# Designing an antibody Fv against protein unc-13 homolog B-like

The target is protein unc-13 homolog B-like, from Deuterostomia, possibly a single domain of it.

Target sequence: MSLLCVRVKKAKLQGPPDKFNAYVTLKVQNVKSTTITVRGDQPCWEQDFMFEISRLDLGLIVEVWNKGLIWDTMLGTAWIPTQKHLPFRGGGPW

Starting Fv, each chain numbered sequentially: VH: QVQLVQSGAEVKKPGASVKLSCKASGYTFTDYFIHWVRQAPGQSLEWLGWILAGTGSIQYSQKFQDRVTITRDTSARTSYMELSSLRSGDTAVYFCARFLLDGEQVFLDYWGKGTLVTVSS VL: DIQMTQSPDSLAVSLGERATINCKSSQSLYHKELKRNILAWYQQKPGQPPKVLIYWASTRASGVPDRFSASGSGTDFTLTISSLQAADVAVYYCHQLYDPPFTFGQGTKVEIK

Backbone model:
Amino acid sequence: MSLLCVRVKKAKLQGPPDKFNAYVTLKVQNVKSTTITVRGDQPCWEQDFMFEISRLDLGLIVEVWNKGLIWDTMLGTAWIPTQKHLPFRGGGPW
Amino acid sequence: QVQLVQSGAEVKKPGASVKLSCKASGYTFTDYFIHWVRQAPGQSLEWLGWILAGTGSIQYSQKFQDRVTITRDTSARTSYMELSSLRSGDTAVYFCARFLLDGEQVFLDYWGKGTLVTVSS
Amino acid sequence: DIQMTQSPDSLAVSLGERATINCKSSQSLYHKELKRNILAWYQQKPGQPPKVLIYWASTRASGVPDRFSASGSGTDFTLTISSLQAADVAVYYCHQLYDPPFTFGQGTKVEIK
């Protein structure tokens, strides 16, 4: 069993600031965690997450979502490999 | 005066790719989704995916996810749909249609005339 | 995926008579927060794109004649043309916008008997 520590810092989104109310979803193995929603085109979450993992080779799925009235829309996604030396923070174009 | 002007008919061989365009006018492009929908001859409509013009958010039908790419150019007010690895079953009329983000009217209100794509050897 | 099934596949109706088209979804289209069914009906004539008739399962779109009406909730929906006119010869589709992929029924062809 290993601990994966992830800090979700901030993103830069393409578009008008009033169009965004974004959150981040982290998925590893069978576990999902989600940040709060933050308005604007430069959301700053600064949230930390810890996962107990049994498999380092499965990686971390990061999804950036925009909260909508009817549907949430995915703004971006990335897969981040987890290894012995992998940093705990997620990255992406957000 | 809302218009969605689609590119002209295409004839392609199996294994090729096609990239279709949908130019919008007469409205605030960034407030709308552009949906891409196809209709094979004599068959129903099939949703391929959407793009939200303002944010670039995309979603694809899972059936097409590994072959379809939807993009937009906000300065040109144009959406593009590219379908790769074409096969004869991809012969269809391809429509673009708009949908207002978070509007009260939940339907595809304006449609392009469609682009016929024919895939034959 | 939400499967949309229409019945009948085709329908022949005399001018001035009632045409009834049914649509069934594989899961509920009722949006709990909006208190609305996210279901639309479209009309399509040959060589043309679809044109909306009904949205929110029962609300007539602007410019659609009173002879078109619709009802239903959850998984069962109905489109009715109360007095068929020649201009109503078309294929009719139900369409769910509840959850992607946004699926259509297979269509119902309406003809004059």
């Amino acid at each position: 069993m290993s601990l994966l520590c992830v800090r979700v810092k901030k993103a830069k989104l393409q578009g008008p600031p009033d169009k965004f109310n974004a959150y981040v979803t982290l998925k590893v193995q069978n576990v999902k965690s989600t940040t709060i929603t933050v308005r604007g085109d430069q959301p700053c979450w600064e949230q930390d997450f810890m996962f107990e993992i049994s498999r380092l080779d499965l990686g971390l799925i990061v999804e950036v979502w925009n909260k909508g009235l009817i549907w949430d829309t995915m703004l971006g996604t990335a897969w981040i490999p987890t290894q012995k030396h992998l940093p705990f923070r997620g990255g992406g174009p957000w | 005066q809302v218009q969605l002007v689609q590119s002209g008919a295409e004839v392609k061989k199996p294994g090729a790719s096609v990239k279709l365009s949908c130019k919008a006018s007469g409205y605030t492009f960034t407030d709308y989704f552009i949906h891409w929908v196809r209709q094979a001859p004599g068959q129903s409509l099939e949703w391929l995916g959407w793009i939200l013009a303002g944010t670039g958010s995309i979603q694809y039908s899972q059936k097409f996810q590994d072959r379809v790419t939807i993009t937009r150019d906000t300065s040109a007010r144009t959406s593009y749909m590219e379908l790769s690895s074409l096969r004869s079953g991809d012969t269809a009329v391809y429509f673009c249609a708009r949908f207002l983000l978070d509007g009260e009217q939940v339907f595809l209100d304006y449609w392009g005339k469609g682009t016929l794509v024919t895939v034959s050897s | 995926d939400i499967q949309m099934t229409q019945s009948p596949d085709s329908l022949a109706v005399s001018l001035g008579e009632r045409a009834t088209i049914n649509c069934k979804s594989s899961q509920s289209l009722y949006h709990k927060e909006l208190k609305r069914n996210i279901l639309a009906w479209y009309q399509q004539k040959p060589g043309q794109p679809p044109k909306v008739l009904i949205y929110w399962a029962s609300t007539r779109a602007s410019g659609v004649p009173d002879r078109f009406s619709a009802s239903g909730s959850g998984t069962d929906f109905t489109l009715t043309i109360s007095s068929l006119q020649a201009a109503d010869v078309a294929v009719y589709y139900c369409h769910q916008l509840y959850d992607p992929p946004f699926t259509f029924g297979q269509g119902t062809k309406v003809e004059i008997k």

Every structure and binding outcome here is a computational prediction, not a measurement.

## 1. Heavy-chain Ile58Arg + light-chain Ile38Thr

Problem: Is it correct to say that this mutant is predicted to outbind the starting design?

Solution: Incorrect; it is predicted to underperform. Originally, Ile58 in CDR-H2 grazes target Met74, and Ile38 in CDR-L1 grazes target Ile70. The mutant yields no reliable pose. Polar side chains may suit these greasy neighbours poorly, but neither swap can be blamed individually.

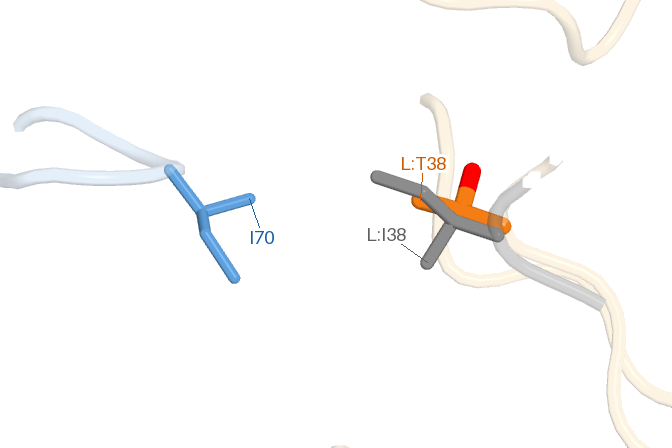
Light-chain Ile38Thr is overlaid on the earlier pose near target Ile70, with the old side chain gray, the new one orange and target residues blue. Dashes in these pictures mark polar contacts in a single prediction; a bond that most other predictions lack is treated as absent in the text.

## 2. Heavy-chain Thr55Lys + Ser57Met

Problem: Does this mutant outperform the running best in predicted binding?

Solution: No, it underperforms. In CDR-H2, Thr55 rests against target Phe20, and Ser57 hydrogen-bonds to the backbone of target Met74. With both replaced, the binder cannot be placed confidently. Losing the serine hydroxyl or crowding the site with longer side chains could be responsible.

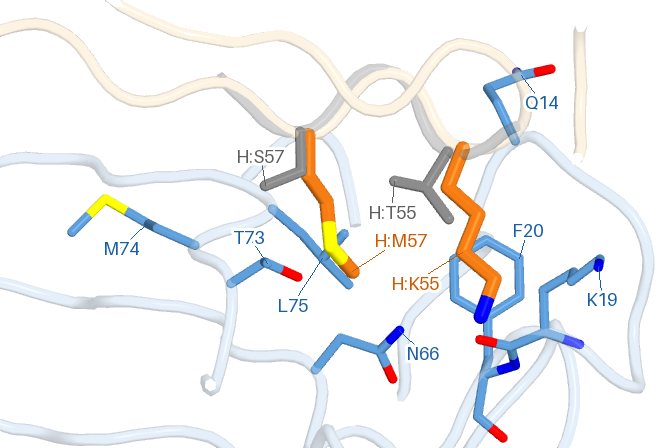
Heavy-chain Thr55Lys + Ser57Met is overlaid on the earlier pose near target Phe20, Thr73, Met74 and Leu75.

## 3. Light-chain Phe102Trp

Problem: True or false: this mutant is expected to bind better than the running best.

Solution: False, it is expected to underperform. Phe102 in CDR-L3 lies against target Trp71, whereas the mutant finds no dependable pose. The larger ring may overfill the space around that target residue.

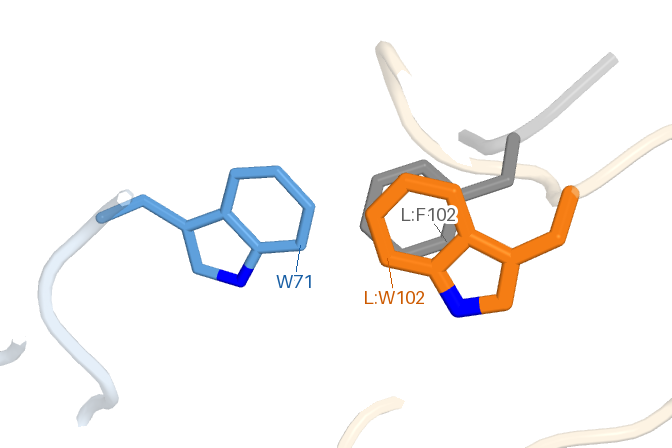
Light-chain Phe102Trp is shown beside target Trp71.

## 4. Light-chain Ile38Val

Problem: Would adopting this mutant improve our predicted hit against the target?

Solution: Yes, a predicted improvement, and it becomes the running best. Ile38 only brushes target Ile70, and the shorter, still hydrophobic valine makes no consistent target contact. Heavy-chain Trp50 also loses touch with target Thr73. The contacts do not explain the gain.

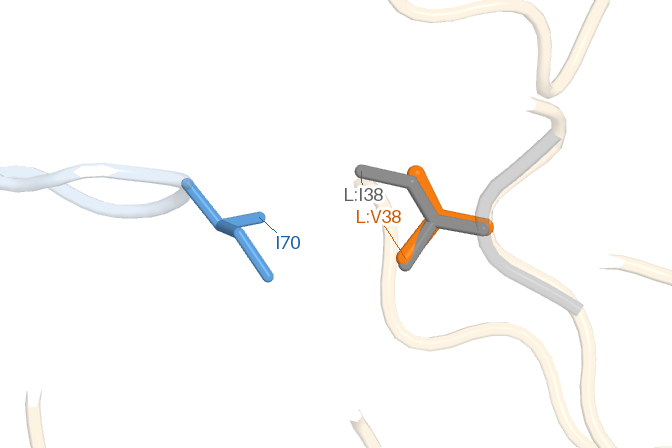
Light-chain Ile38Val is shown near target Ile70, with the old binder overlaid on the new pose.

## 5. Heavy-chain Phe99Thr + Phe107Tyr

Problem: Predict the consequence of these CDR-H3 swaps for target engagement.

Solution: Probably stronger engagement, so both are carried forward. Phe99 presses against target Trp71, which Thr99 only skims, and position 107 has no stable target contact either way. Heavy-chain Val106 now reaches target Trp71, while heavy-chain Asp102 lets go of target Leu69. The loop may settle differently, though neither swap can claim the credit alone.

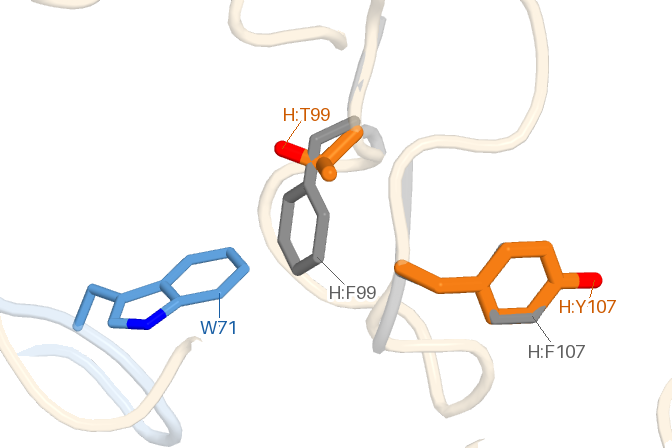
Heavy-chain Phe99Thr + Phe107Tyr is shown near target Trp71, with the old binder overlaid on the new pose.

## 6. Heavy-chain Trp50Leu + Leu101Lys

Problem: Is it correct to say that this mutant beats the running best in modelled binding?

Solution: Incorrect; it falls behind. Leu50 in CDR-H2 keeps the contact with target Trp71, using a smaller side chain. In CDR-H3, Leu101 grazes target Trp71, whereas Lys101 lies against target Lys19, bringing positive charges together. Heavy-chain Ser57 also shifts its hydrogen bond from target Met74 to Thr73. Repulsion is a plausible cause, but so is losing the aromatic ring.

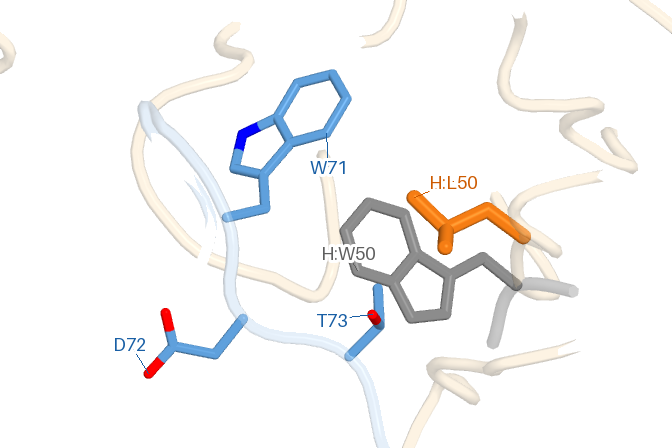
Heavy-chain Trp50Leu is shown beside target Trp71, Asp72 and Thr73.

## 7. Heavy-chain Val106Tyr

Problem: Does this mutant outperform the running best at binding, as modelled?

Solution: No, it underperforms. Val106 in CDR-H3 touches target Trp71. Tyrosine also reaches target Ile70, as do light-chain Val38 and Trp56 in this mutant. The extra contacts do not account for the decline; perhaps the bulky ring fits awkwardly.

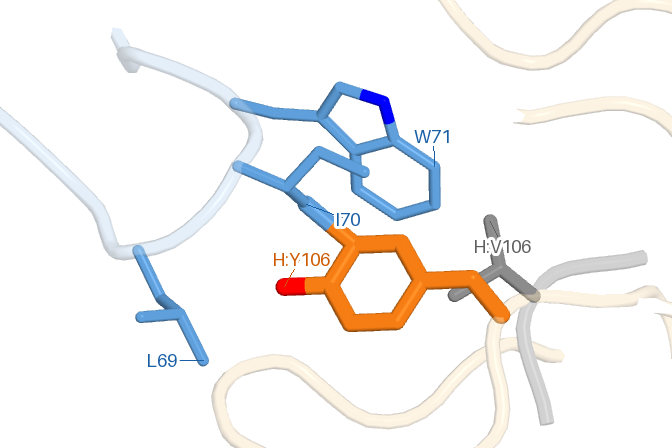
Heavy-chain Val106Tyr is shown beside target Leu69, Ile70 and Trp71.

## 8. Heavy-chain Leu100Phe

Problem: True or false: this mutant is predicted to outbind the running best.

Solution: False, the two are predicted to roughly tie, and Leu100 stays. Both side chains at this CDR-H3 position only skim target Trp71, so a ring seems to have little to work with.

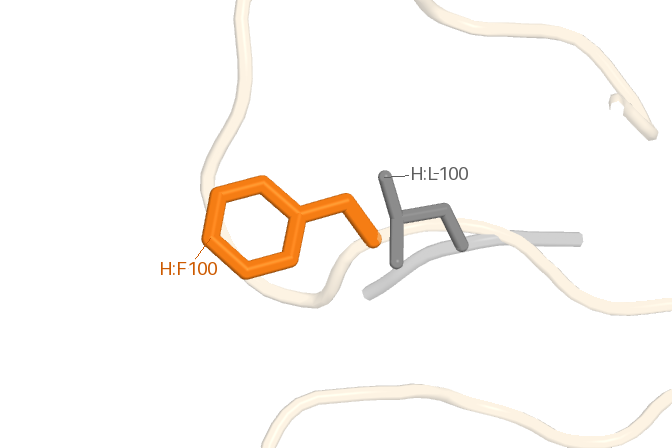
Heavy-chain Leu100Phe is shown with no target residue close enough to draw.

## 9. Heavy-chain Gly103Glu

Problem: Would replacing the running best with this mutant improve predicted binding?

Solution: No, it is a lateral change and is not kept. Gly103 in CDR-H3 brushes target Ile70, while glutamate rests on target Leu69. Light-chain Val38 and Trp56 gain contact with target Ile70. There is apparently room for a side chain, without a clear benefit here.

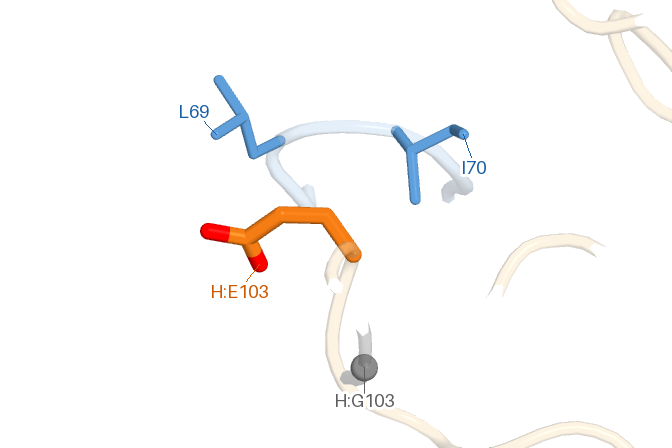
Heavy-chain Gly103Glu is shown beside target Leu69 and Ile70.

## 10. Heavy-chain Val106Ala

Problem: Predict the consequence of this CDR-H3 swap for target engagement.

Solution: Probably no change in engagement, so Val106 remains. Alanine sits against target Trp71 as valine does. Together with the tyrosine result, this suggests that a small hydrophobic side chain is enough.

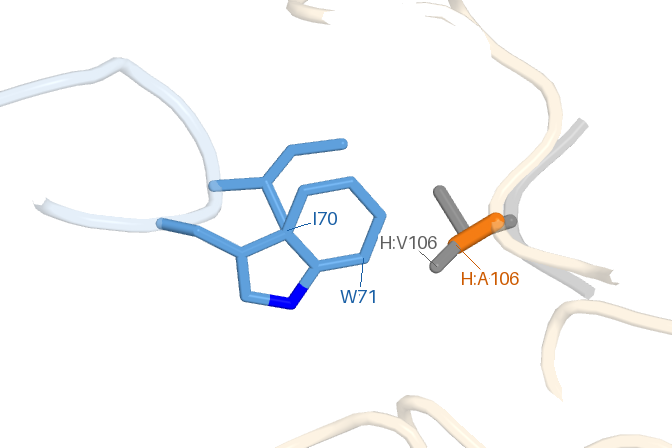
Heavy-chain Val106Ala is shown beside target Ile70 and Trp71.

## 11. Heavy-chain Leu100Tyr + Leu101Val

Problem: Is it correct to say that this mutant is expected to outbind the running best?

Solution: Incorrect; expected performance is on par, and neither swap is kept. Tyr100 skims target Trp71 as leucine does, and Val101 gives up its predecessor's faint contact there. Heavy-chain Asp102 regains contact with target Leu69. Neither CDR-H3 leucine appears to contribute much directly.

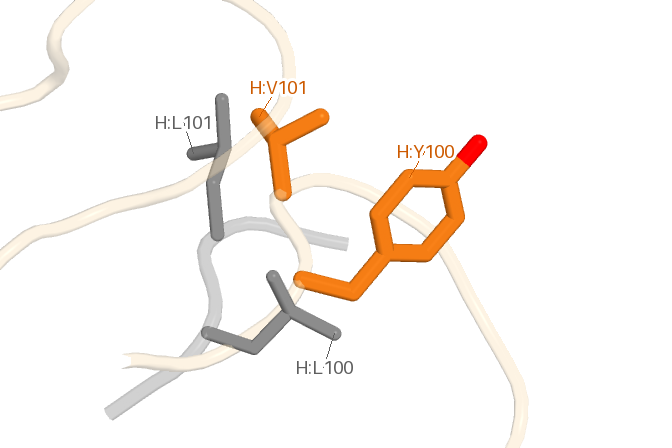
Heavy-chain Leu100Tyr + Leu101Val is shown with no target residue close enough to draw.

## 12. Heavy-chain Leu101Trp

Problem: Does this mutant outperform the running best in computed binding?

Solution: Yes, it outperforms and becomes the running best. Where leucine grazes target Trp71, tryptophan lies against target Lys19, and the pose shifts. Heavy-chain Asp31 gains a salt bridge to that lysine, and heavy-chain Thr55 meets target Phe20 and Leu75. A broad, uncharged ring suits lysine's long hydrocarbon stem and may provide an additional anchor.

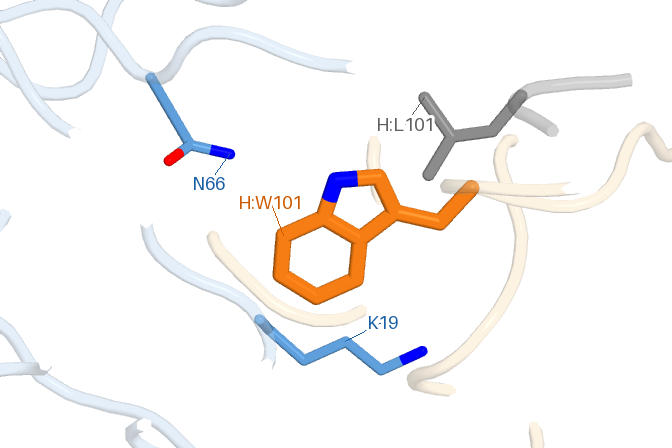
Heavy-chain Leu101Trp is shown beside target Lys19 and Asn66.

## 13. Light-chain Phe102Gln

Problem: True or false: this mutant would outperform the running best in predicted binding.

Solution: False, the two would roughly tie, so Phe102 stays. Glutamine keeps only a glancing contact with target Trp71, where phenylalanine sits snugly. Given the tryptophan result, this position seems to tolerate losing its ring better than enlarging it.

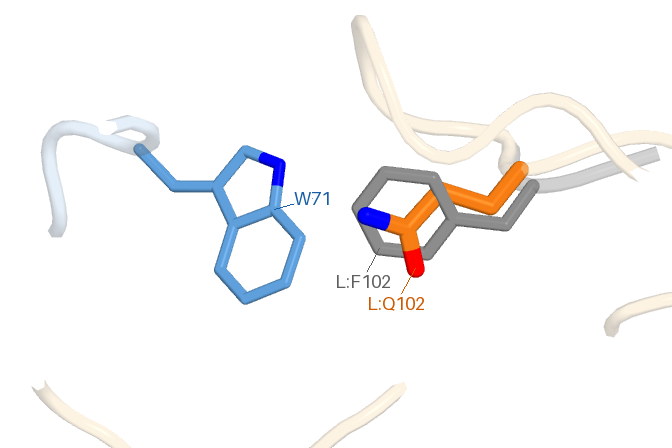
Light-chain Phe102Gln is shown beside target Trp71.

## 14. Heavy-chain Gly103Glu + light-chain Tyr98Leu

Problem: Would moving to this mutant improve our modelled hit against the target?

Solution: Yes, a modelled improvement, and both swaps are kept. Gly103 merely brushes target Leu69 and Ile70. Glu103 lies along target Gly68 through Trp71 and hydrogen-bonds to the backbone of Leu69, Ile70 and Trp71 in that loop, a natural role for a carboxylate. In CDR-L3, Tyr98 grazes target Trp71, and Leu98 grazes both it and target Ile70.

Heavy-chain Trp101 adds contact with target Phe20. Heavy-chain Asp102 trades its hydrogen bond to target Leu69 for a salt bridge with target Lys19, and light-chain His31 now bonds to that leucine's backbone. Since Gly103Glu alone is neutral in mutant 9, any benefit from it may depend on heavy-chain Trp101, light-chain Leu98 or both.

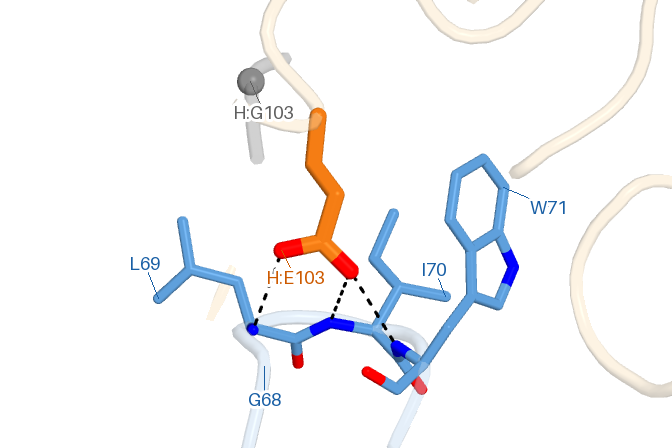
Heavy-chain Gly103Glu is shown beside target Gly68, Leu69, Ile70 and Trp71.

## 15. Heavy-chain Trp101Met + light-chain Phe102Gln

Problem: Predict the consequence of these swaps for target engagement.

Solution: Probably much weaker engagement, so neither is kept. Trp101 covers target Lys19 and Phe20, whereas methionine makes no lasting contact. Gln102 loosens the contact with target Trp71. The salt bridge from heavy-chain Asp102 to target Lys19 also disappears, along with heavy-chain Thr55's contact with target Phe20. Glutamine's earlier tie casts suspicion on methionine, though this pair cannot settle it.

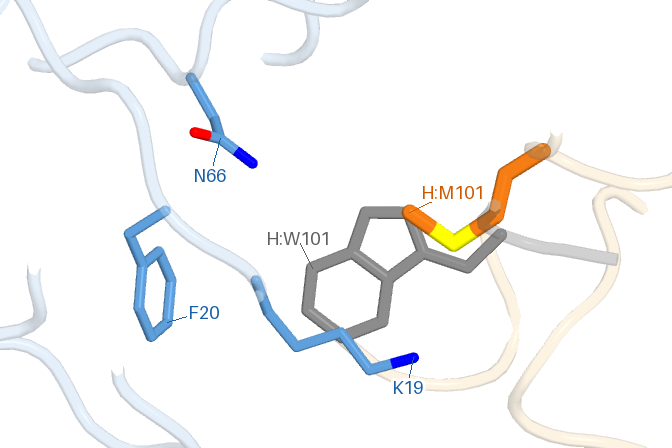
Heavy-chain Trp101Met is shown beside target Lys19, Phe20 and Asn66.

## 16. Heavy-chain Trp101Met

Problem: Is it correct to say that this single-swap mutant is predicted to outbind the running best?

Solution: Incorrect; it is predicted to underperform by a wide margin. Methionine again fails to replace the ring's contacts with target Lys19 and Phe20. Heavy-chain Asp102 loses its salt bridge, and heavy-chain Thr55 leaves target Phe20 and Leu75. This swap alone suffices for a large loss, suggesting that tryptophan holds the neighbouring contacts in place.

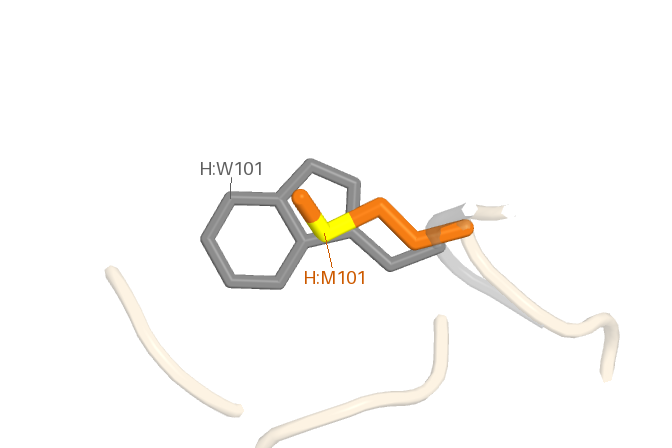
Heavy-chain Trp101Met is shown with the old binder overlaid on the new pose and no target residue close enough to draw.

## What the predictions favor

The overall best is mutant 14, with a confidently modelled interface and far better predicted binding than the start. It carries heavy-chain Phe99Thr + Leu101Trp + Gly103Glu + Phe107Tyr and light-chain Ile38Val + Tyr98Leu.

Final sequence: VH: QVQLVQSGAEVKKPGASVKLSCKASGYTFTDYFIHWVRQAPGQSLEWLGWILAGTGSIQYSQKFQDRVTITRDTSARTSYMELSSLRSGDTAVYFCARTLWDEEQVYLDYWGKGTLVTVSS VL: DIQMTQSPDSLAVSLGERATINCKSSQSLYHKELKRNVLAWYQQKPGQPPKVLIYWASTRASGVPDRFSASGSGTDFTLTISSLQAADVAVYYCHQLLDPPFTFGQGTKVEIK

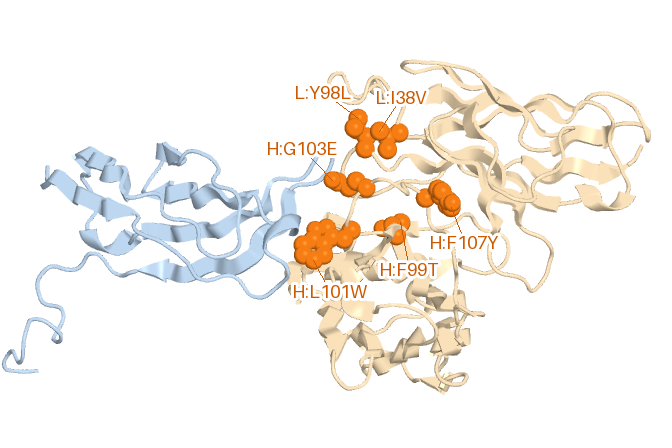
The final complex shows the target in pale blue, the binder in pale orange and side chains that differ from the start as orange spheres.

The predictions favor a mostly hydrophobic cradle for the target's Leu69, Ile70 and Trp71 loop. Heavy-chain Phe33, Trp50 and Val106 and light-chain Leu97 and Phe102 surround target Trp71, while light-chain Leu34, Val38 and Trp56 meet target Ile70. Heavy-chain Glu103 and light-chain His31 supply hydrogen bonds to the loop's backbone.

At target Lys19 and Phe20, the clearest preference is a large aromatic ring, heavy-chain Trp101, with acidic Asp102 beside it. Small, polar heavy-chain Thr55 and Ser57 hold the neighbouring target Phe20, Met74 and Leu75.

The predictions disfavor methionine in place of heavy-chain Trp101, and larger side chains at heavy-chain 106 or light-chain 102. On the weaker evidence of paired swaps, they also caution against positive charge near target Lys19 and long side chains at heavy-chain 55 and 57.